User: The target is a DUF192 domain-containing protein from Thermodesulfobacteriota.

Target sequence: MQLARTGRVVLPGVLRADGYFERARGLLGRPSPIEGEGMFFPGCRSIHTIGMRYPIDLVFLDGMGGVVGLRSGLKPFRLALCRKATAVLELACGEIERLGLRAGDQLLWQQQ

Starting binder: MNKKLKEEKIKKLKKLIKQIAKTEDDKEIDKIRNEFSEVWDEYAELEPDLEKKIKAFKELVALLAPYWGDAFKIN

Co-folded model of the target and the binder:
Amino acid sequence: MQLARTGRVVLPGVLRADGYFERARGLLGRPSPIEGEGMFFPGCRSIHTIGMRYPIDLVFLDGMGGVVGLRSGLKPFRLALCRKATAVLELACGEIERLGLRAGDQLLWQQQ
Amino acid sequence: MNKKLKEEKIKKLKKLIKQIAKTEDDKEIDKIRNEFSEVWDEYAELEPDLEKKIKAFKELVALLAPYWGDAFKIN
Repeated sequence: MQLARTGRVVLPGVLRADGYFERARGLLGRPSPIEGEGMFFPGCRSIHTIGMRYPIDLVFLDGMGGVVGLRSGLKPFRLALCRKATAVLELACGEIERLGLRAGDQLLWQQQ
Repeated sequence: MNKKLKEEKIKKLKKLIKQIAKTEDDKEIDKIRNEFSEVWDEYAELEPDLEKKIKAFKELVALLAPYWGDAFKIN
């Protein structure tokens, strides 16, 4: 995914969770994503971290890729919700800080 | 283990989940979620069994489903 304000691809390894099963599972049972990796959940505005072994970063996106919510270092056994969101992006812990992501930023697909 | 204290923490967690379900403002939801997380950590200190913690958390999350149904739907 590309950060609009710099024009650079900042998240080259983001996978799209298109199936119901993939969306329900998220990163459950997978190793933690590394730098530049993540999972994109379209049509989603809430995430739970039941049974996860690692903290993650979350980005809540609107329909235009606009950042409407951020959660840094979300621990296992947590809920994260954003009423304004239409998609959720799960990232490695520390990615929000590394990329300097802020509310009002925009993330854009280059490829699916 | 202090069974009664664990039950009191679970009761509070259920109240907080129901408050989240009734709250429309994302800033207020964030405040309630922070309190939920603190109470959960207190419960987790009293309950070392991972399977019991997973079961308890799933039951708490299930209380949201009637109010946030589309949040758990995946196209």

Reply: Every structure and binding outcome here comes from computational prediction rather than measurement.

User: Round one makes the binder replacements F36L and L64R, in helices 2 and 3. The start has no reliable pose, so neither residue has known partners. Would they likely compromise its hold on the target?

Reply: Yes, the predicted hold weakens. The variant also lacks a reliable pose, so contacts cannot say why. The start remains the incumbent.

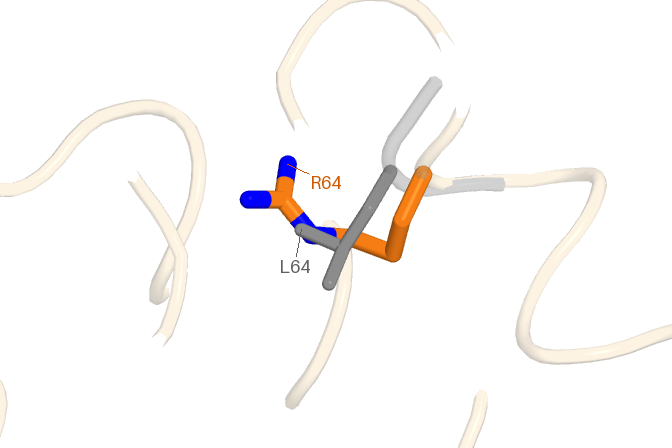
L64R, with no target residue near enough to draw; close-ups show old side chains in gray, new ones in orange and target residues in blue. Each close-up shows one of several predicted models, with close polar atoms joined by dashes; some don't hold up in repeat predictions, and the text doesn't count them.

User: Suppose K14I in helix 1 and I74F in the tail were present, again with no known partners beforehand. Would this become a poorer binder?

Reply: No, a better one in the prediction, and both enter the incumbent. A pose emerges with F74 making a backbone hydrogen bond to target H48, while I14 has no consistent target contact. That bond needs no aromatic ring, so the cause of the gain is unclear.

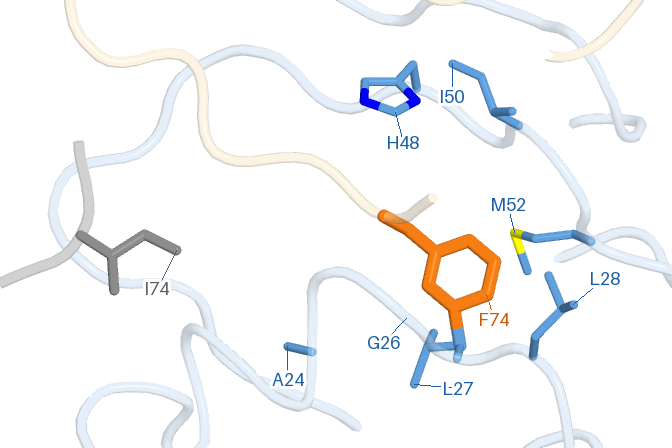
I74F near target L27, L28, H48, I50 and M52.

User: Binder K53 rests against target F77, and N75 against target R25. What is your best estimate of whether K53V with N75S strengthens, weakens or preserves binding?

Reply: Weakens, by this estimate, so the incumbent stays. The pose becomes uncertain. Both side chains are shorter and may no longer reach their partners.

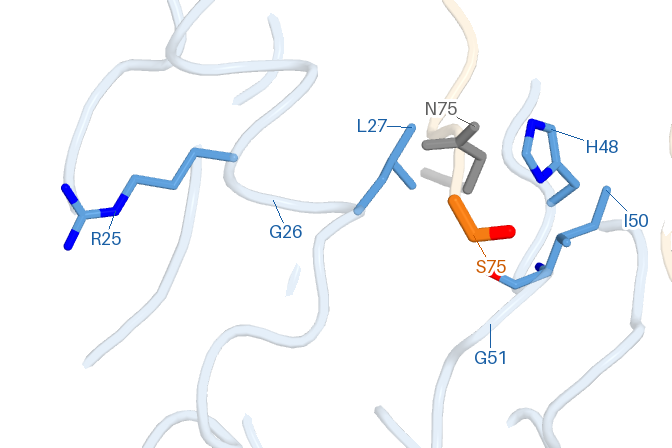
N75S near target R25, G26 and L27.

User: Binder F57 lies against target I50, F77, R78 and L79, while Y67 grazes target R83. If I drop F57Y with Y67M from the panel, would I miss a better binder?

Reply: No, drop it; predicted binding declines. No dependable pose remains. A hydroxyl may be unwelcome in the largely greasy surroundings of position 57, though Y67M could also be responsible.

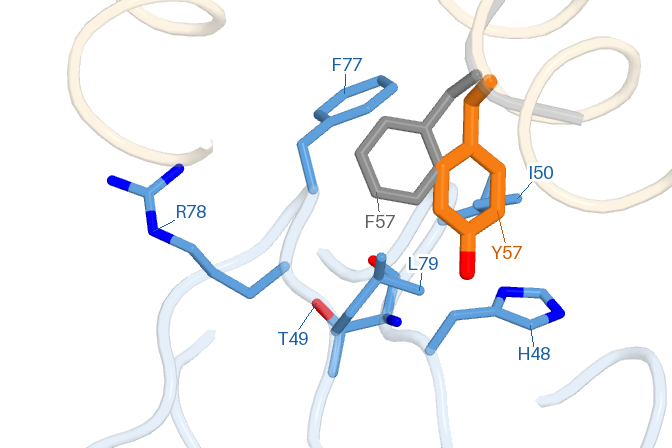
F57Y near target I50, F77, R78 and L79.

User: Binder D26 sits against target C82 and R83, hydrogen bonding to the R83 backbone, and W40 leans on target F77. Do D26W and W40Y push affinity up or down?

Reply: Sharply down in the prediction, so neither is kept. The binder has no settled placement. Tryptophan is bulky and cannot accept aspartate's hydrogen bond, and tyrosine may cover F77 less well.

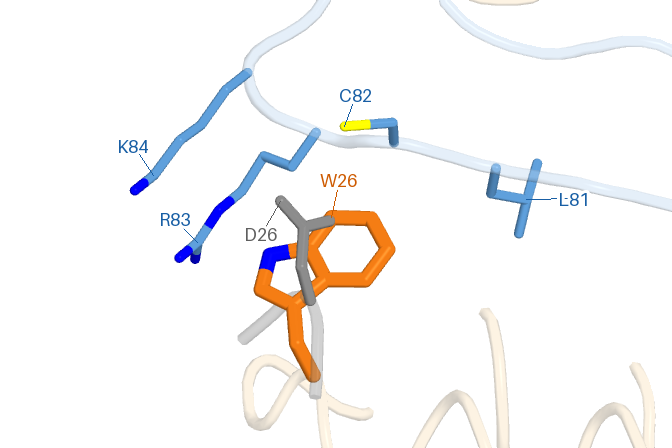
D26W near target C82, R83 and K84.

User: Binder D41 forms a salt bridge with target R78, and K53 touches target F77. Would D41L with K53G likely compromise the hold?

Reply: Yes, severely in the model, and the incumbent stands. The pose is no longer trustworthy. Leucine cannot pair with arginine, while glycine removes a packing side chain and may loosen helix 3.

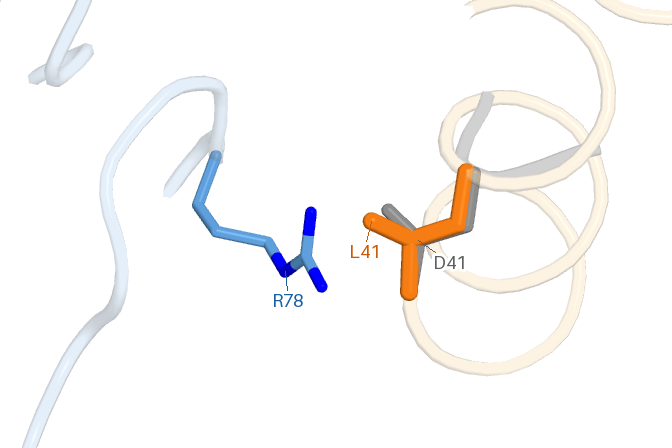
D41L beside target R78.

User: Binder I17 brushes target L79, and D30 forms a salt bridge with target R71. With I17M and D30N, would this become a poorer binder?

Reply: No, it is predicted to be about as good, and the incumbent is unchanged. M17 and binder F72 now meet L79, binder F57 leaves it, and N30 only skims R71. Either the bridge matters little or the new packing compensates.

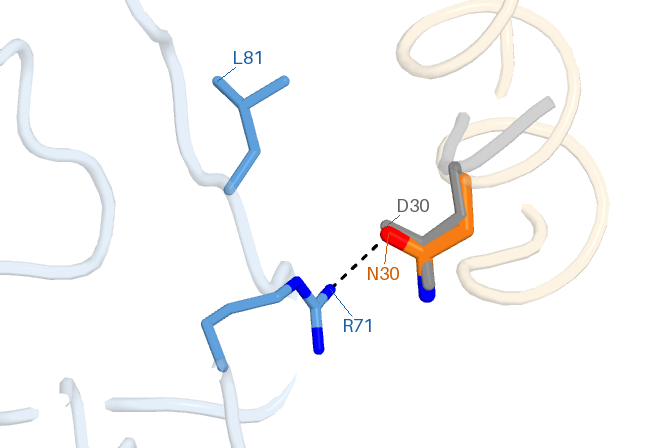
D30N near target R71 and L81.

User: Binder E24 just reaches target R83, and W68 lies against target R45, L81, C82 and R83. Does E24D with W68Y strengthen, weaken or preserve binding?

Reply: Preserves it, by this estimate, so neither is adopted. D24 gains a salt bridge to R83 and Y68 trades C82 for target S46, but binder T23 loses its backbone hydrogen bond to R83. These and other shifts may cancel.

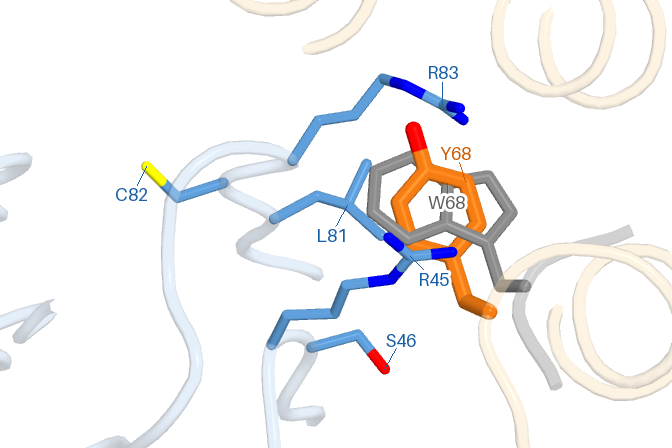
W68Y near target R45, S46, L81, C82 and R83.

User: Binder R33 touches target L79 and hydrogen bonds to its backbone, with the positive target R71 close by. Would dropping R33E mean missing a better binder?

Reply: Yes, keep it; predicted binding improves, making this the incumbent. E33 forms a salt bridge with R71, packs against target A80 and L81, and hydrogen bonds to the L81 backbone. Binder D26 also reaches the target K84 backbone. Removing repulsion from R71 probably helps helix 2 settle.

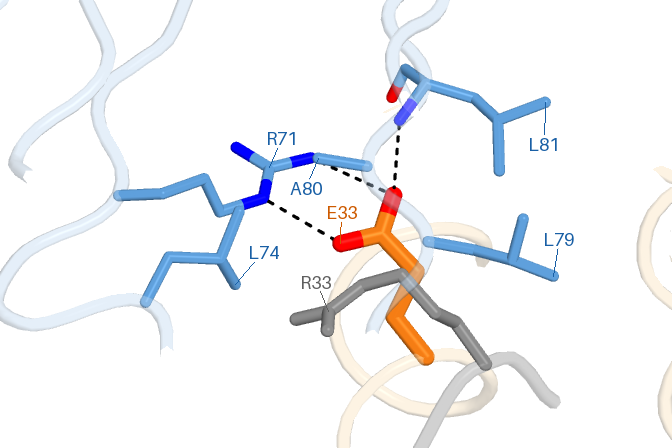
R33E near target R71, L79, A80 and L81.

User: Binder D30 pairs with target R71. Binder A71 touches target R45 and makes backbone hydrogen bonds to R45 and S46. Do D30E and A71P push affinity up or down?

Reply: Up, by prediction, and both join the incumbent. The longer E30 keeps the salt bridge and also lies along R71, while P71 has no lasting target contact. Extra reach or a stiffer tail might explain the gain.

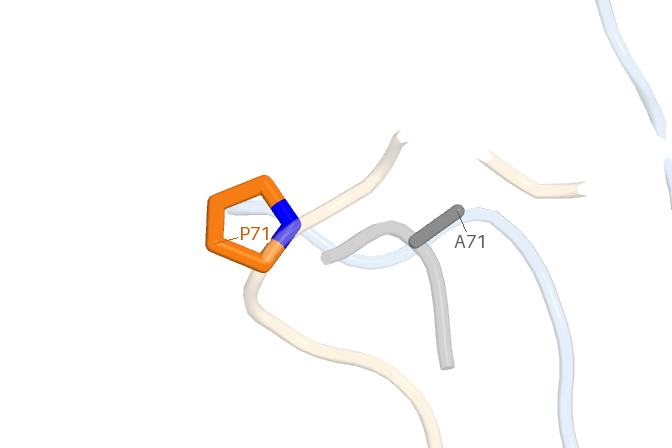
A71P, with no target residue close enough to draw.

User: Binder K53 touches target F77, and F57 now contacts target I50, F77 and R78. Would K53L with F57I likely compromise the hold?

Reply: Yes, the modelled hold is far weaker, and both are discarded. L53 loses F77 and I57 loses R78, while binder I54 and V61 part from target I50 and H48. Helix 3 seems to fit less snugly with these shorter side chains.

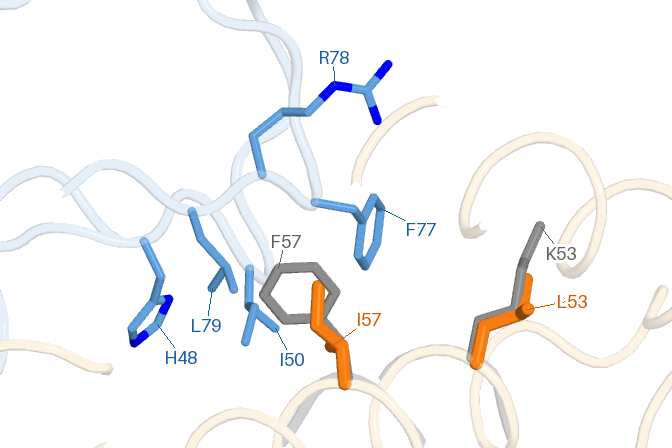
F57I and K53L near target I50, F77 and R78.

User: Binder E30 lies along target R71 in a salt bridge, and S37 touches and hydrogen bonds to target R78. Suppose E30D and S37M were present. Would the binder be poorer?

Reply: Yes, much poorer in the prediction, so the incumbent holds. D30 retains only the bridge, and M37 touches R78 without the hydrogen bond. Binder I29 and F36 lose target R83 and L79. Methionine's bulk may displace helix 2, although the shorter acid could contribute.

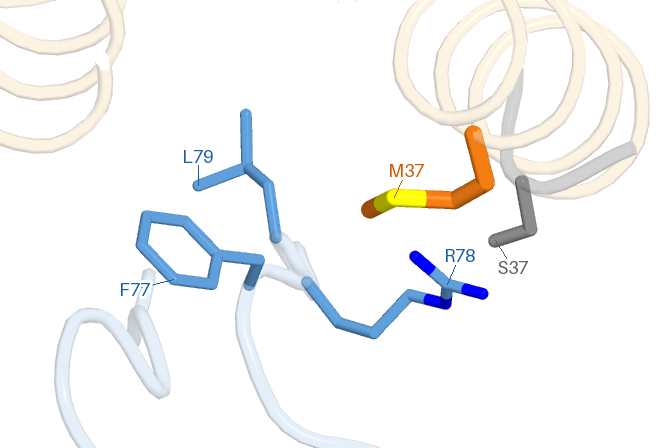
S37M near target F77, R78 and L79.

User: Binder E33 pairs with target R71, touches L79 and A80, and bonds to the L81 backbone; P71 has no regular partner. Does E33K with P71E strengthen, weaken or preserve binding?

Reply: Weakens it greatly, by this estimate, and neither is retained. No convincing pose survives. Lysine facing R71 is the natural suspect, but this pair cannot establish that.

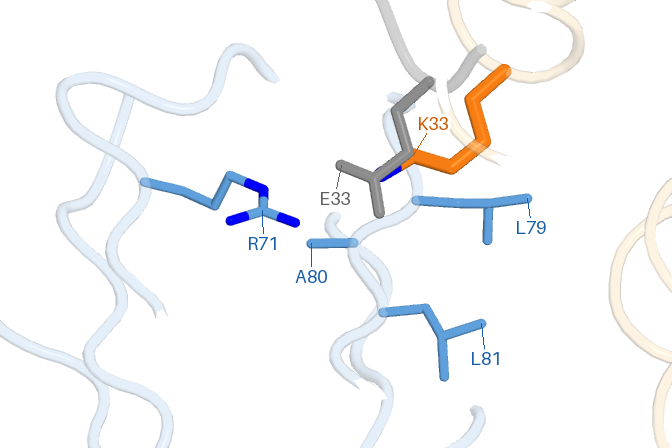
E33K near target R71, L79, A80 and L81.

User: E33D alone shortens that same partner of target R71 and L81. Would dropping it mean missing a better binder?

Reply: No, it is expected to bind about the same, so E33 stays. D33 touches only target L79, and binder S37 loses its hydrogen bond to target R78. Avoiding positive charge at 33 may therefore matter more than making the salt bridge.

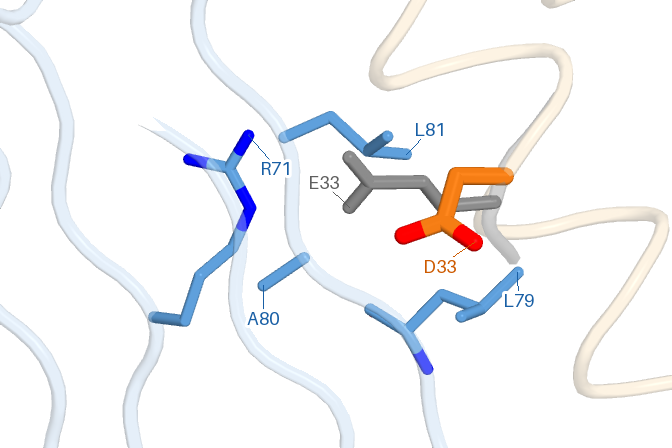
E33D near target R71, L79, A80 and L81.

User: Binder S37 hydrogen bonds to target R78, and F74 now rests on target F41 and C44. Do S37M and F74P push affinity up or down?

Reply: Far down in the model, leaving the incumbent in place. M37 touches target R78 and L79 without a hydrogen bond, binder F36 again loses L79, and P74 moves to target Y20. Both pairs containing S37M fare badly, which implicates it without isolating it; proline may also misdirect the tail.

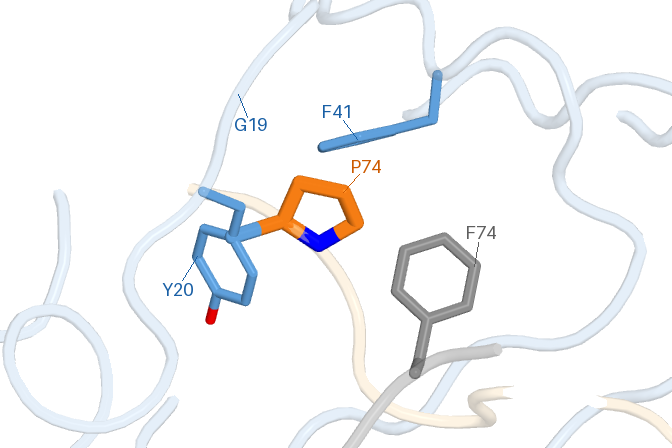
F74P near target G19, Y20 and F41.

User: Would E33K alone, removing the acid that pairs with target R71 and bonds to the L81 backbone, likely compromise the hold?

Reply: Yes, the predicted loss is large, so E33 remains. Lysine by itself is enough to unsettle the pose. Repulsion from R71 fits both acids doing well and arginine doing less well, although arginine did allow a pose, perhaps through its backbone hydrogen bond.

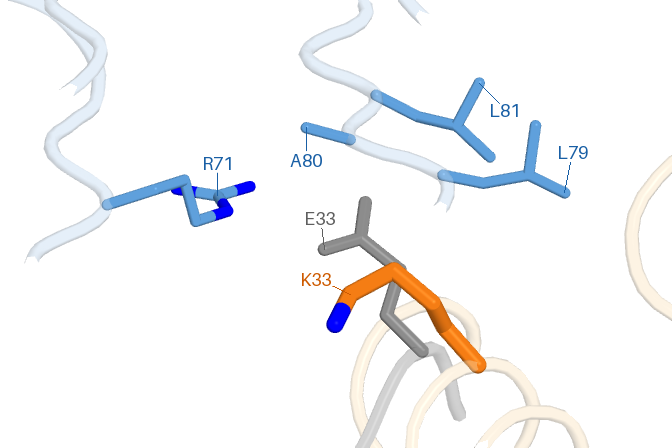
E33K on its own, near target R71, L79, A80 and L81.

User: Binder S37 hydrogen bonds to target R78, while P71 has no fixed partner. With S37D and P71E, would this become a poorer binder?

Reply: No, about as good by prediction, and the incumbent carries on. D37 forms a salt bridge with R78, and E71 finds no steady partner. Position 37 seems to suit small polar residues, and proline at 71 looks dispensable.

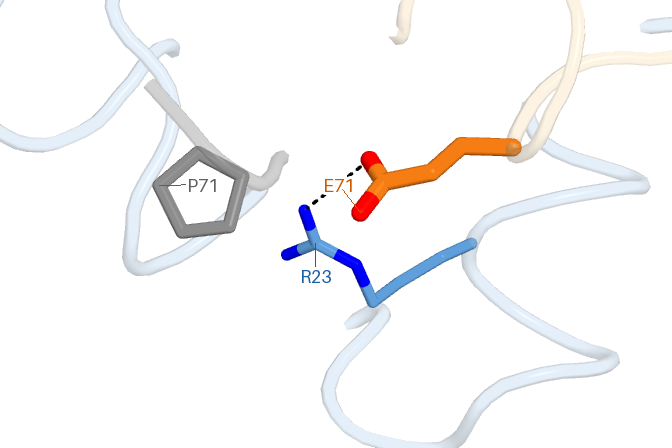
P71E near target R23.

User: Binder E24 grazes target R83, and F74 rests on target F41 and C44. Does E24K with F74I strengthen, weaken or preserve binding?

Reply: Strengthens, by this estimate, and both enter the incumbent. K24 still only grazes R83. I74, the original residue, nestles against target F41, I47, M52 and E90 and makes a backbone hydrogen bond with the H48 backbone. Isoleucine favors extended conformations and may help the tail lie along that strand, though its effect is not separated from E24K.

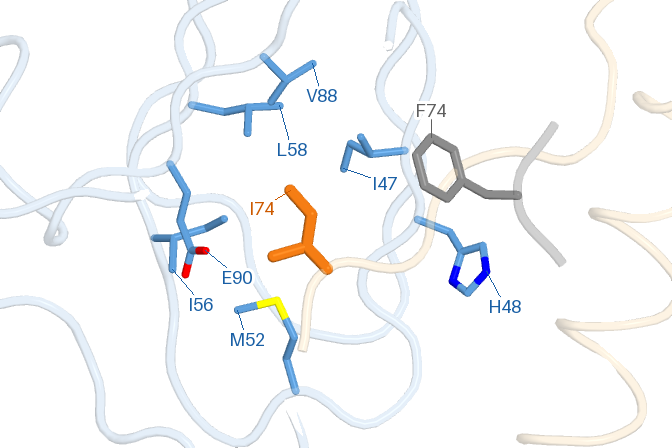
F74I near target I47, H48, M52 and E90.

User: Which design is best overall, and what does this target want?

Reply: The best is this incumbent, carrying K14I, E24K, D30E, R33E and A71P. It has a confident modelled interface and is predicted to bind far better than the start.

Final binder: MNKKLKEEKIKKLIKLIKQIAKTKDDKEIEKIENEFSEVWDEYAELEPDLEKKIKAFKELVALLAPYWGDPFKIN

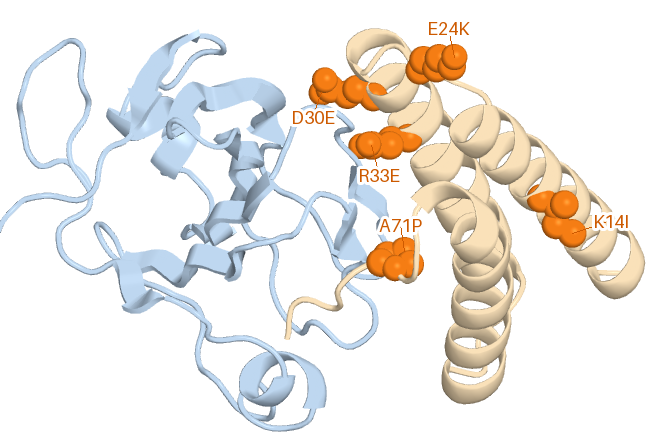
The final complex, with the target pale blue, the binder pale orange and side chains differing from the start as orange spheres.

The predictions favor an acidic, polar face on binder helix 2: D26 for the target's R83 and K84 backbone, E30 and either acid at 33 near target R71, and serine or aspartate at 37 plus D41 for target R78.

They also favor broad packing: binder W40, K53 and F57 around target F77, with F57 extending to I50 and L79, and an aromatic at 68 against target R45 and L81. In the binder's tail, F72 and I74 pair with the target's S46 to H48 backbone and cover F41 and I47.

The clearest thing to avoid is positive charge at binder 33, especially lysine. Bulk at 26 or 37, losing the acid at 41, shortening K53, replacing F57 and proline at 74 also look unfavorable, but each is seen only alongside another replacement.